The target is a YopX protein domain-containing protein, possibly just one domain of it.

Target sequence: MQAGKYYVGDLCYVLNDRWDEVCDLIIVDHKCLDGEFELKDGTRFAIYGTKWGDGVYRDQHGNGYPVDSGSIGCVLVEDITEGELDDGLGNIFDFKESFTTDSDDGIIQIGDVEIDTRGESDDEEDYDEYFDEEE

Starting minibinder: QTERERRPEIRKVLFEMADDEELRLYYRLKYNRNFAKDGLSSEEAKERFMKISERAIKGEISPEKAAEEIRAEVRAYMAANQ

In silico complex, binder last:
């Protein structure tokens, strides 16, 4: 992934206007694919399934990542349609250099951000209650 | 086994049984930009999915039964909105 300012989190919140295209790319042959993808408009994103599906996950810094599509990924903030970033429940990082993304057994690595989705809080299993509470 | 392990099992079985079109619609209904305010039909679908999942998580029905019920809700939505 190129250097830049990224949203990191569930992409269903910030790519909602293009979510049908995202789903066409990642939901294939009864599977939800992991990896790096490119939309028709040239927008690149990375996306990785979580160990436990929906929930609230944490990175190594304690930042929270509410998940509704069972996945966490990244996309450049500049590639997010105006207004949709405000719906994002993830976090913003400025990556000074190009970086790699991957996942191994639910440990999602986005550059130097590590989100261990095996360690979802045992105390908070229903992210939908958390989301509704913010309203 | 544990409540925590039942949630991903539901999803695993749903992906095994449903068509890709059904899975894509499930992902769309489960979230949209307006679900908190404006997406009443998708909000209702999300509530139904959540209630089905909770029954399986609590052990009241099997993960397989929950996946079947979720798929049936998706199919009902498809039929109503064609």
């Amino acid at each position: 992934m190129q250097a830049g300012k990224y949203y990191v989190g569930d992409l269903c919140y910030v790519l909602n206007d293009r979510w049908d295209e995202v789903c066409d790319l990642i939901i294939v042959d009864h599977k939800c694919l992991d990896g790096e993808f490119e939309l028709k408009d040239g927008t690149r994103f990375a996306i990785y399934g979580t160990k436990w599906g929906d929930g609230v996950y944490r990175d190594q810094h304690g930042n929270g990542y509410p998940v509704d599509s069972g996945s966490i990924g990244c996309v450049l903030v500049e590639d997010i349609t105006e207004g949709e970033l405000d719906d994002g429940l993830g976090n913003i990082f400025d990556f000074k250099e190009s970086f790699t993304t991957d996942s191994d057994d639910g440990i999602i690595q986005i550059g130097d951000v590590e989100i261990d989705t095996r360690g979802e809080s045992d105390d908070e299993e229903d992210y939908d209650e958390y989301f509704d509470e913010e309203e | 086994q544990t409540e925590r392990e039942r949630r991903p099992e539901i999803r695993k079985v749903l992906f095994e049984m449903a068509d890709d079109e059904e899975l894509r619609l499930y992902y769309r209904l489960k979230y949209n930009r307006n679900f908190a305010k404006d997406g009443l039909s998708s909000e209702e679908a999300k509530e139904r999915f959540m209630k089905i999942s909770e029954r399986a998580i609590k052990g009241e029905i099997s993960p397989e039964k929950a996946a079947e019920e979720i798929r049936a809700e998706v199919r009902a939505y498809m039929a109503a909105n064609q």

None of these binders has been made or tested, and every structure and binding effect is a prediction.

Q: Compare the starting design with a variant carrying phenylalanine in place of Arg11 and tryptophan in place of Phe15. Which binds more tightly?

A: The starting design is predicted to, so it is the current lead. Its Phe15, in the first helix, rests against the target's His30, Lys31 and Cys32, while Arg11 only grazes the target. The variant has no reliable docking. Tryptophan may be too bulky here, but either substitution could be responsible.

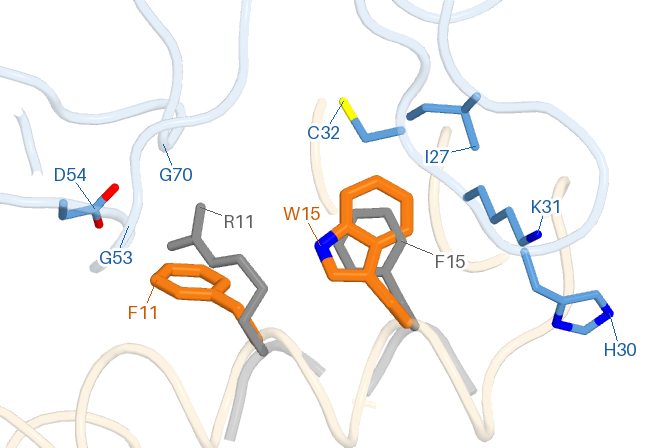
Tryptophan for Phe15 and phenylalanine for Arg11 near target His30, Lys31, Cys32 and Asp54, with old side chains gray, new ones orange and target residues blue. The close-ups each come from a single predicted structure, whose polar contacts are dashed; the text follows the consensus of the predictions, so the two can differ.

Q: Rank threonine in place of Pro8, serine in place of Arg11 and tyrosine in place of Lys30 against the current lead. Which binds more strongly?

A: Neither; they look equivalent in the prediction, and the lead stays. Thr8 loses most of proline's packing on the target's Trp52, Ser11 makes no lasting contact, and Tyr30 gives up a salt bridge to the target's Asp54. The binder also shifts position, which may offset these losses.

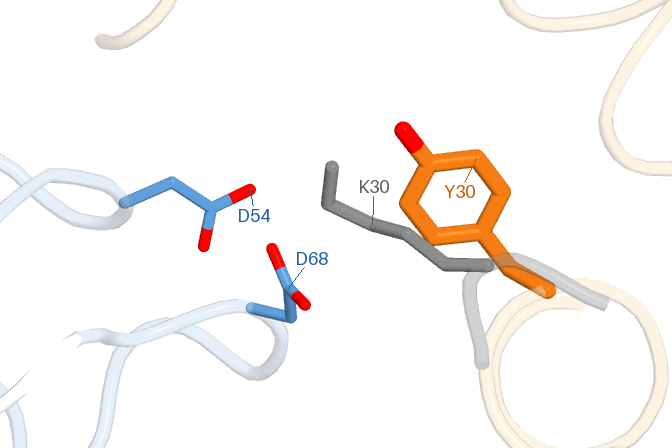
Tyrosine for Lys30, with target Asp54 and Asp68.

Q: How do leucine in place of Arg7, lysine in place of Phe15 and tryptophan in place of Tyr31 affect the binder?

A: The variant probably underperforms the current lead. Arg7 is marginal, but Phe15 fills its patch, and Tyr31, in the second helix, packs against the target's Cys12, Tyr13 and Asp68. Disturbing both aromatic positions may explain why no convincing complex emerges.

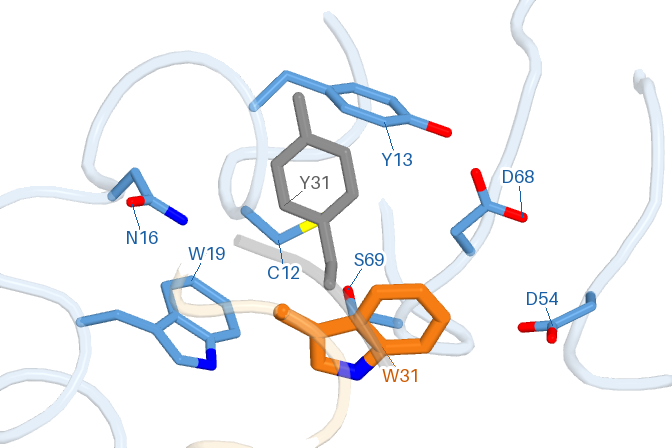
Tryptophan for Tyr31, with target Cys12, Tyr13 and Asp68.

Q: Compare the current lead with threonine in place of Ala18, phenylalanine in place of Asp20 and lysine in place of Arg33. Which binds more tightly?

A: The lead, by a wide predicted margin. Its Asp20 hydrogen-bonds to the backbone of the target's Asp29 and His30, which a phenylalanine side chain cannot do. Ala18 and Arg33 bond through their own backbones to the target's His30 and Asn16, respectively. The variant's placement is too uncertain to show which change matters.

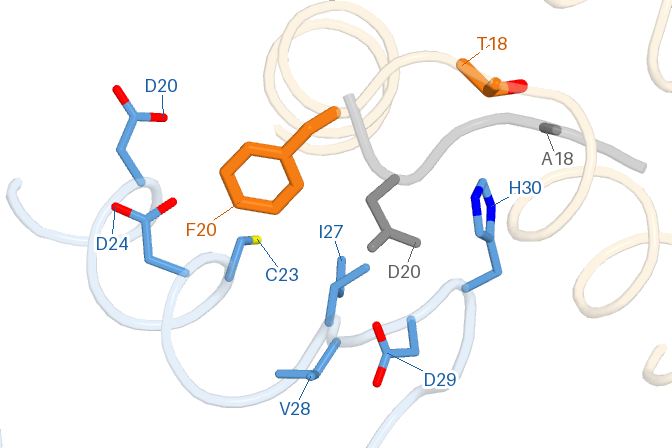
Phenylalanine for Asp20 and threonine for Ala18, with target Val28, Asp29 and His30.

Q: Rank leucine in place of Ala18 and lysine in place of Arg28 against the current lead. Which binds more strongly?

A: The variant is predicted to be stronger and becomes the lead. Leu18 keeps the loop's backbone bond to the target's His30. In the second helix, where Arg28 hardly reached the target, Lys28 packs against target Asp20 and Cys23 and pairs with Asp24. The binder's Arg24 loses its own bridge to that aspartate, and both it and Tyr27 leave Cys23. Lysine may fit this acidic patch better, though it is not tested alone.

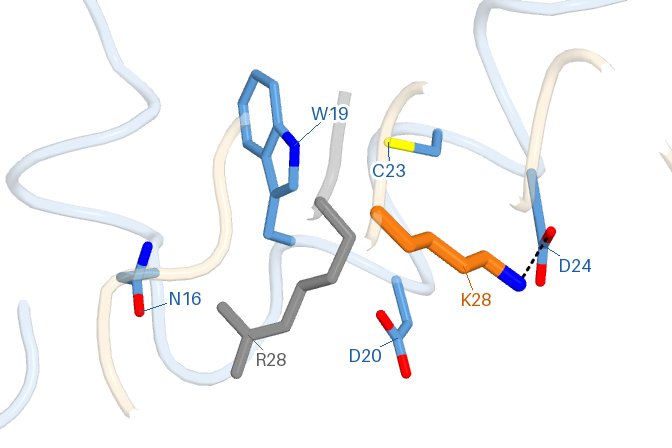
Lysine for Arg28, with target Asp20, Cys23 and Asp24.

Q: What is the effect of leucine in place of Glu3, leucine in place of Phe15 and arginine in place of Lys28?

A: The variant probably falls far below the current lead, and it has no dependable binding arrangement. Glu3 has no steady contact to lose, so suspicion falls on removing the Phe15 ring and the lysine that pairs with the target's Asp24.

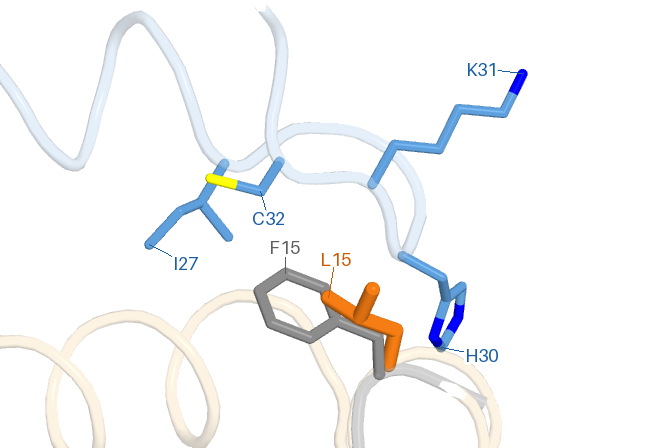
Leucine for Phe15, with target Ile27, His30, Lys31 and Cys32.

Q: Compare phenylalanine in place of Arg7 with the current lead. Which binds more tightly?

A: The lead is expected to. Arg7 only brushes the target's Trp52 and Asp54, whereas Phe7 packs on target Tyr130, and the binder's Leu23 gains contact with target His30. More contact is not always an improvement: a positive charge may be worth more beside this acidic surface.

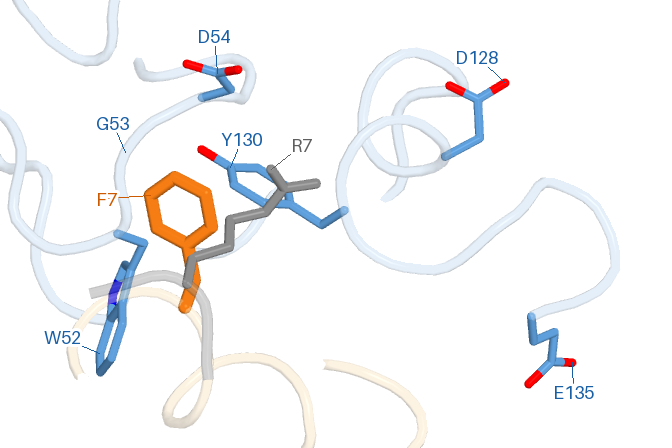
Phenylalanine for Arg7, with target Trp52, Asp54 and Tyr130.

Q: Rank histidine in place of Arg7, histidine in place of Asp19 and glycine in place of Asp20 against the current lead. Which binds more strongly?

A: The lead is predicted to bind far more strongly, and the variant cannot be placed with confidence. Arg7 and Asp19 contribute little contact. Glycine, however, removes the side chain that bonds to the backbone of the target's Asp29 and His30, and may loosen the start of the second helix.

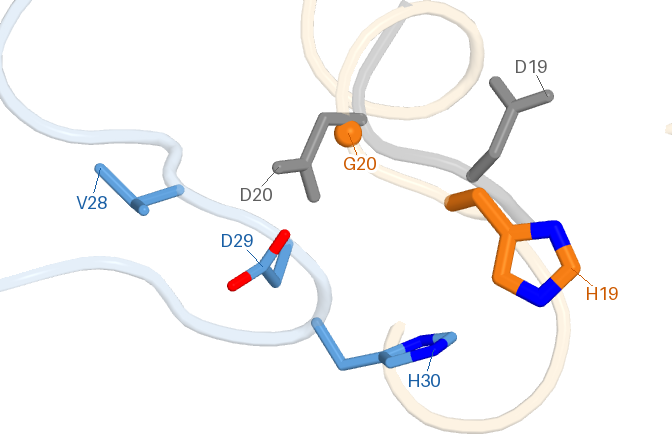
Glycine for Asp20 and histidine for Asp19, with target Val28, Asp29 and His30.

Q: Evaluate tyrosine in place of Asp38 and glutamate in place of Met50. How does the binder fare?

A: It probably outperforms the current lead by a large margin, and both substitutions carry forward. Loop residue Asp38 had no steady contact, but Tyr38 hydrogen-bonds to the target's Asp20. Salt bridges also appear from the binder's Lys37 to that aspartate and from Arg7 to target Asp54. Swapping an acid for a hydrogen-bond donor plausibly suits this acidic site, though Glu50, away from the interface in the third helix, may contribute.

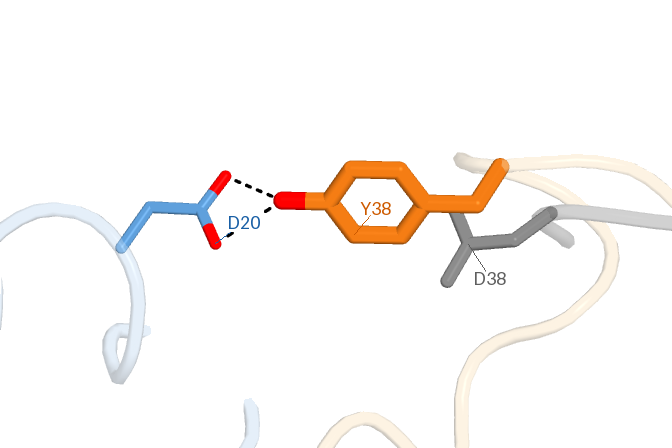
Tyrosine for Asp38, with target Asp20.

Q: Compare alanine in place of Ser42 with the current lead. Which binds more tightly?

A: The variant, according to the prediction, and it takes over as lead. Neither side chain holds a target contact, yet the binder's Asn32 gains a hydrogen bond to the target's Asp20. Alanine favors helices, so it may steady the third helix and the loop before it.

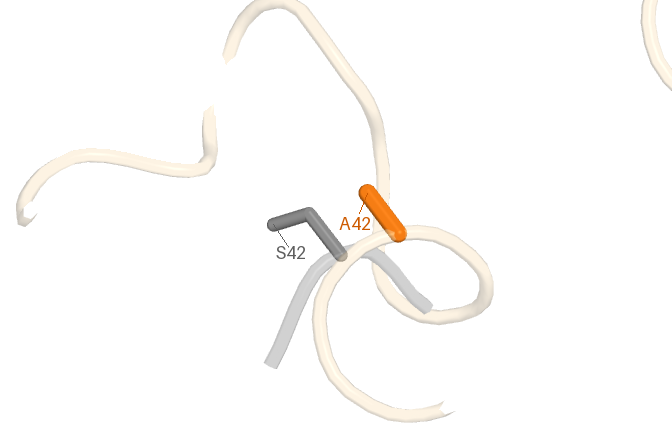
Alanine for Ser42, with no target residue close enough to draw.

Q: Rank lysine in place of Glu43 against the current lead. Which binds more strongly?

A: The lead is computed to be stronger. This third-helix position stays off the target, but the binder's Asn32 loses its bond to target Asp20, and Arg33 loses its packing and salt bridge with target Asp87. The charge reversal seems to act indirectly, perhaps by unsettling their loop.

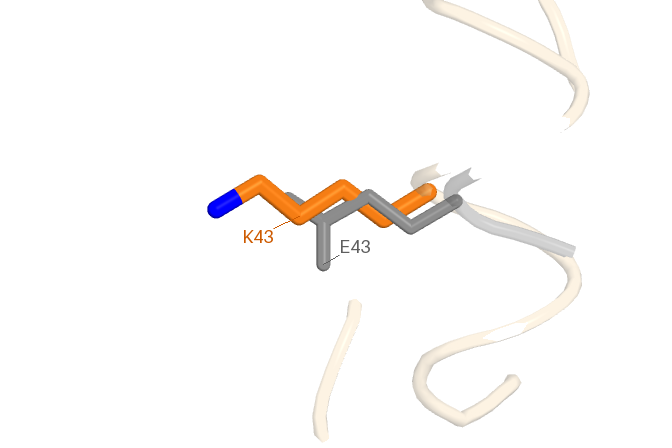
Lysine for Glu43, with no target residue within drawing range.

Q: How do valine in place of Arg4, histidine in place of Arg7 and arginine in place of Lys37 affect the binder?

A: The variant probably underperforms the current lead badly. Arg37 preserves the salt bridge to the target's Asp20, but Val4 and His7 make no steady contact, and neither position 4 nor the binder's Glu5 now packs on target Trp52. The binder's Asn32 and Arg33 also lose hydrogen bonds. The shorter side chains likely loosen the first helix's hold.

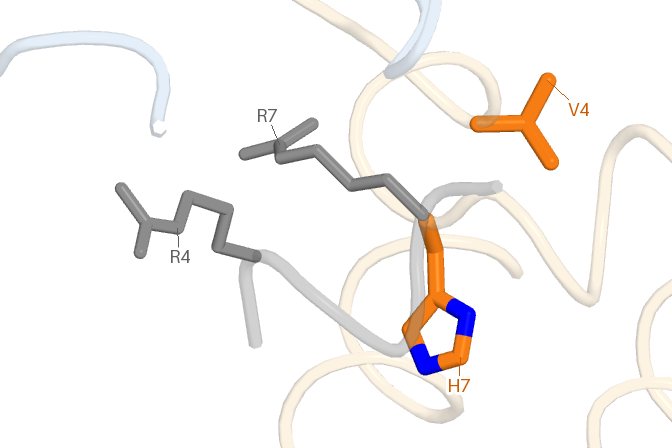
Valine for Arg4 and histidine for Arg7, with the old binder laid onto the new pose and no target residue near enough to draw.

Q: Compare the current lead with leucine in place of Phe15, arginine in place of Lys28 and phenylalanine in place of Tyr31. Which binds more tightly?

A: The lead, by a large predicted margin. Leu15 loses the ring's contacts with the target's Ile27 and Cys32. Arg28 bridges target Asp20 and Asp24 but leaves Cys23. Phe31 still packs, yet lacks the hydroxyl that bonded to the backbone of target Asp68. The binder's Asn32 and Arg33 lose contacts too, so several conservative substitutions may add up.

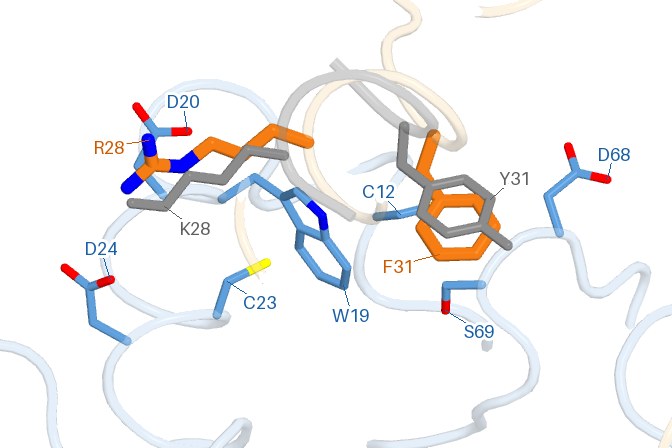
Phenylalanine for Tyr31 and arginine for Lys28, with target Trp19, Asp20, Asp24 and Asp68.

Q: Rank glutamate in place of Lys65 and threonine in place of Glu73 against the current lead. Which binds more strongly?

A: The lead is expected to bind more strongly. Both positions lie in the fourth helix, clear of the target. The bond from the binder's Asn32 to target Asp20 disappears, but the contacts do not explain why.

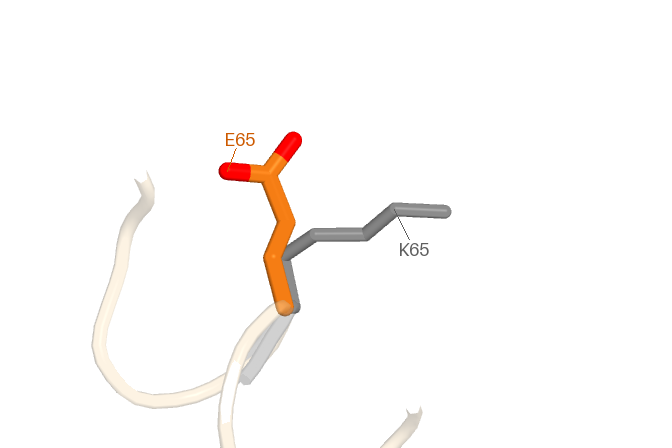
Glutamate for Lys65, with no target residue close enough to draw.

Q: Evaluate leucine in place of Pro8, arginine in place of Lys28 and valine in place of Ala67. How does the binder fare?

A: It is probably much weaker than the current lead. Leu8 still packs on the target's Trp52, and Val67 is remote. Arg28 again trades packing on target Cys23 for a bridge to target Asp20, while the binder's Asn32 and Arg33 lose bonds to target Asp20 and Tyr13. The longer arginine may crowd its neighbors, although it never changes alone.

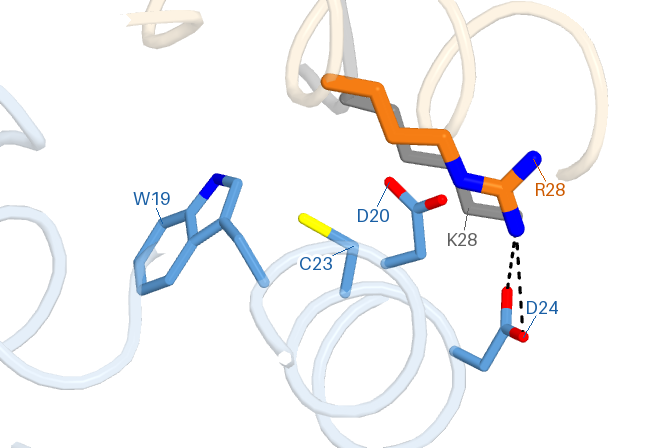
Arginine for Lys28, with target Asp20, Cys23 and Asp24.

Q: Compare the current lead with serine in place of Asp19, threonine in place of Glu73 and alanine in place of Val74. Which binds more tightly?

A: The variant is predicted to, and it becomes the lead. Ser19 only skims the target's His30, as aspartate did, and the other two remain distant. The binder's Arg7 now packs on target Asp54, while Glu5 leaves target Trp52. Shedding negative charge may help against an acidic target, but Thr73 also appeared in a weaker variant, so the cause is uncertain.

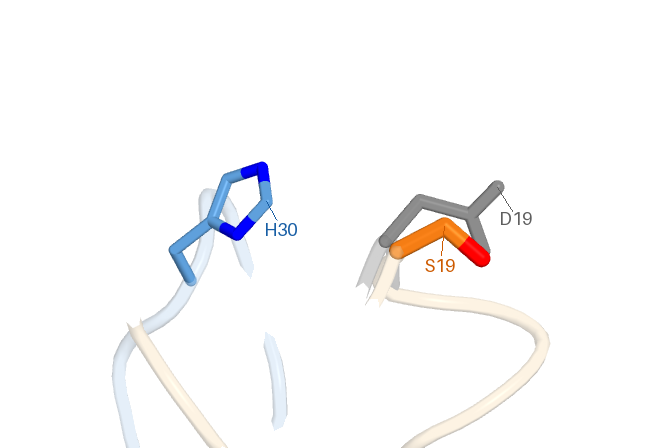
Serine for Asp19, with target His30.

Q: Rank lysine in place of Glu3 against the current lead. Which binds more strongly?

A: Neither; the predictions look equivalent, so Glu3 stays. Lysine removes a like-charge encounter with the target's Glu124 but finds no partner, while the binder's Arg4 gains a bond to the backbone of target Gly119. Repulsion at this tip of the helix apparently costs little.

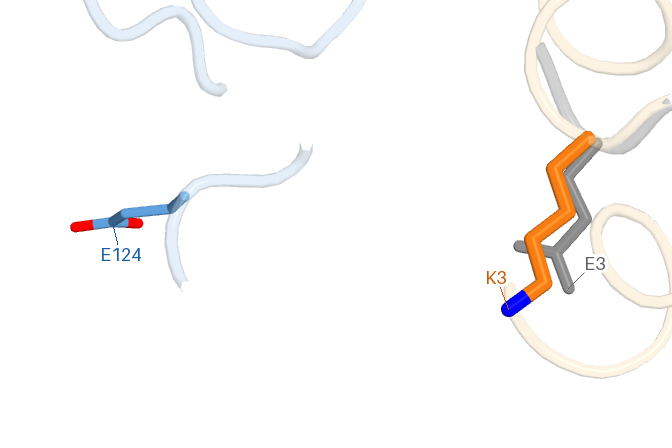
Lysine for Glu3, with target Glu124.

Q: How does glutamate in place of Lys37 affect the binder?

A: It probably falls far short of the current lead. A salt bridge to the target's Asp20 becomes a meeting of negative charges. Although the binder's Tyr38 gains packing there, Asn32 loses its hydrogen bond and Arg7 its bridge to target Asp54. This lone substitution is good evidence that the loop should present a positive charge.

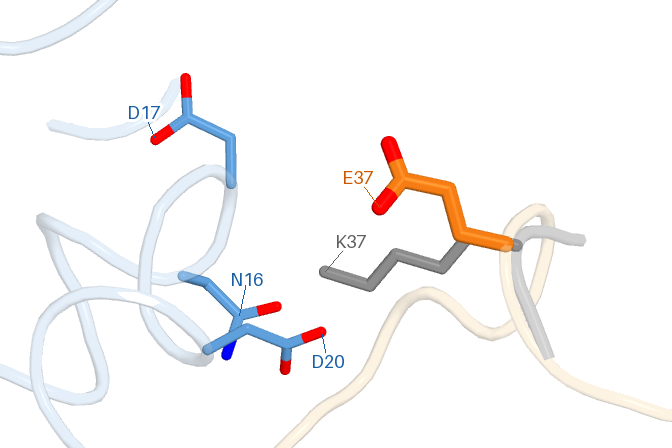
Glutamate for Lys37, with target Asn16, Asp17 and Asp20.

Q: Compare phenylalanine in place of Glu16 and tyrosine in place of Arg24 with the current lead. Which binds more tightly?

A: The lead is predicted to bind far more tightly, and the variant yields no trustworthy complex. Glu16 is peripheral, but Arg24 packs against the target's Ile27 and hydrogen-bonds to its backbone. A rigid tyrosine may be unable to do both.

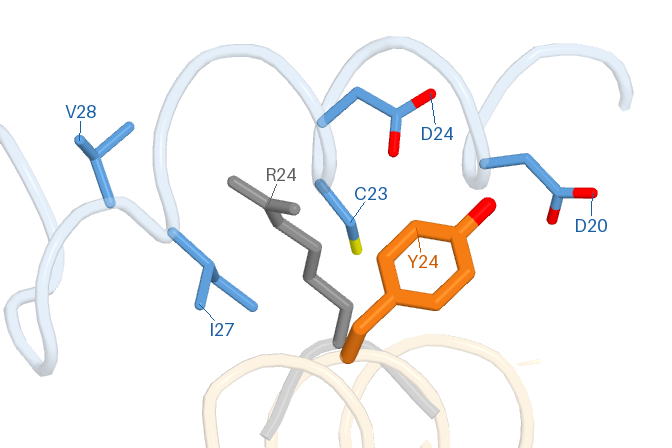
Tyrosine for Arg24, with target Cys23, Asp24 and Ile27.

The best design overall is the current lead, with Leu18, Ser19, Lys28, Tyr38, Ala42, Glu50, Thr73 and Ala74. It is predicted to bind far better than the start, with a confidently modelled interface.

Final sequence: QTERERRPEIRKVLFEMLSDEELRLYYKLKYNRNFAKYGLSAEEAKERFEKISERAIKGEISPEKAAEEIRATARAYMAANQ

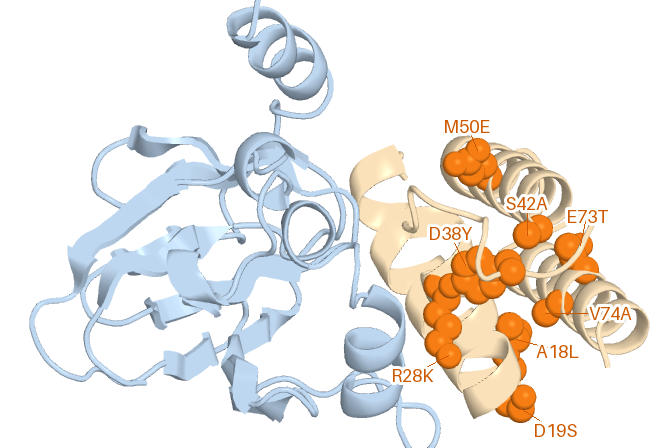
The final complex, with the target pale blue, the binder pale orange and side chains that differ from the start as orange spheres.

The predictions favor a binder that surrounds the target's Asp20 with positive charge and hydrogen-bond donors, here Lys28, Asn32, Lys37 and Tyr38. Lys28 also pairs with target Asp24, Arg7 with target Asp54, and Arg33 with target Glu84 and Asp87. For packing, they favor Phe15 against target His30 through Cys32, a long Arg4 against target Trp52, and Tyr31 against target Trp19 and Asp68, with its hydroxyl intact. The binder's Asp20 and Arg24 supply hydrogen bonds to the backbone of the target's loop from Ile27 to His30.

The clearest things to avoid are an acid at binder position 37, phenylalanine at 7 and lysine at 43. Replacing the binder's Phe15, Asp20, Arg24 or Tyr31, or restoring Arg28, also looks unfavorable, though only in combined substitutions. Positions off the interface deserve attention too, since alanine at 42 improves predicted binding without a steady contact of its own.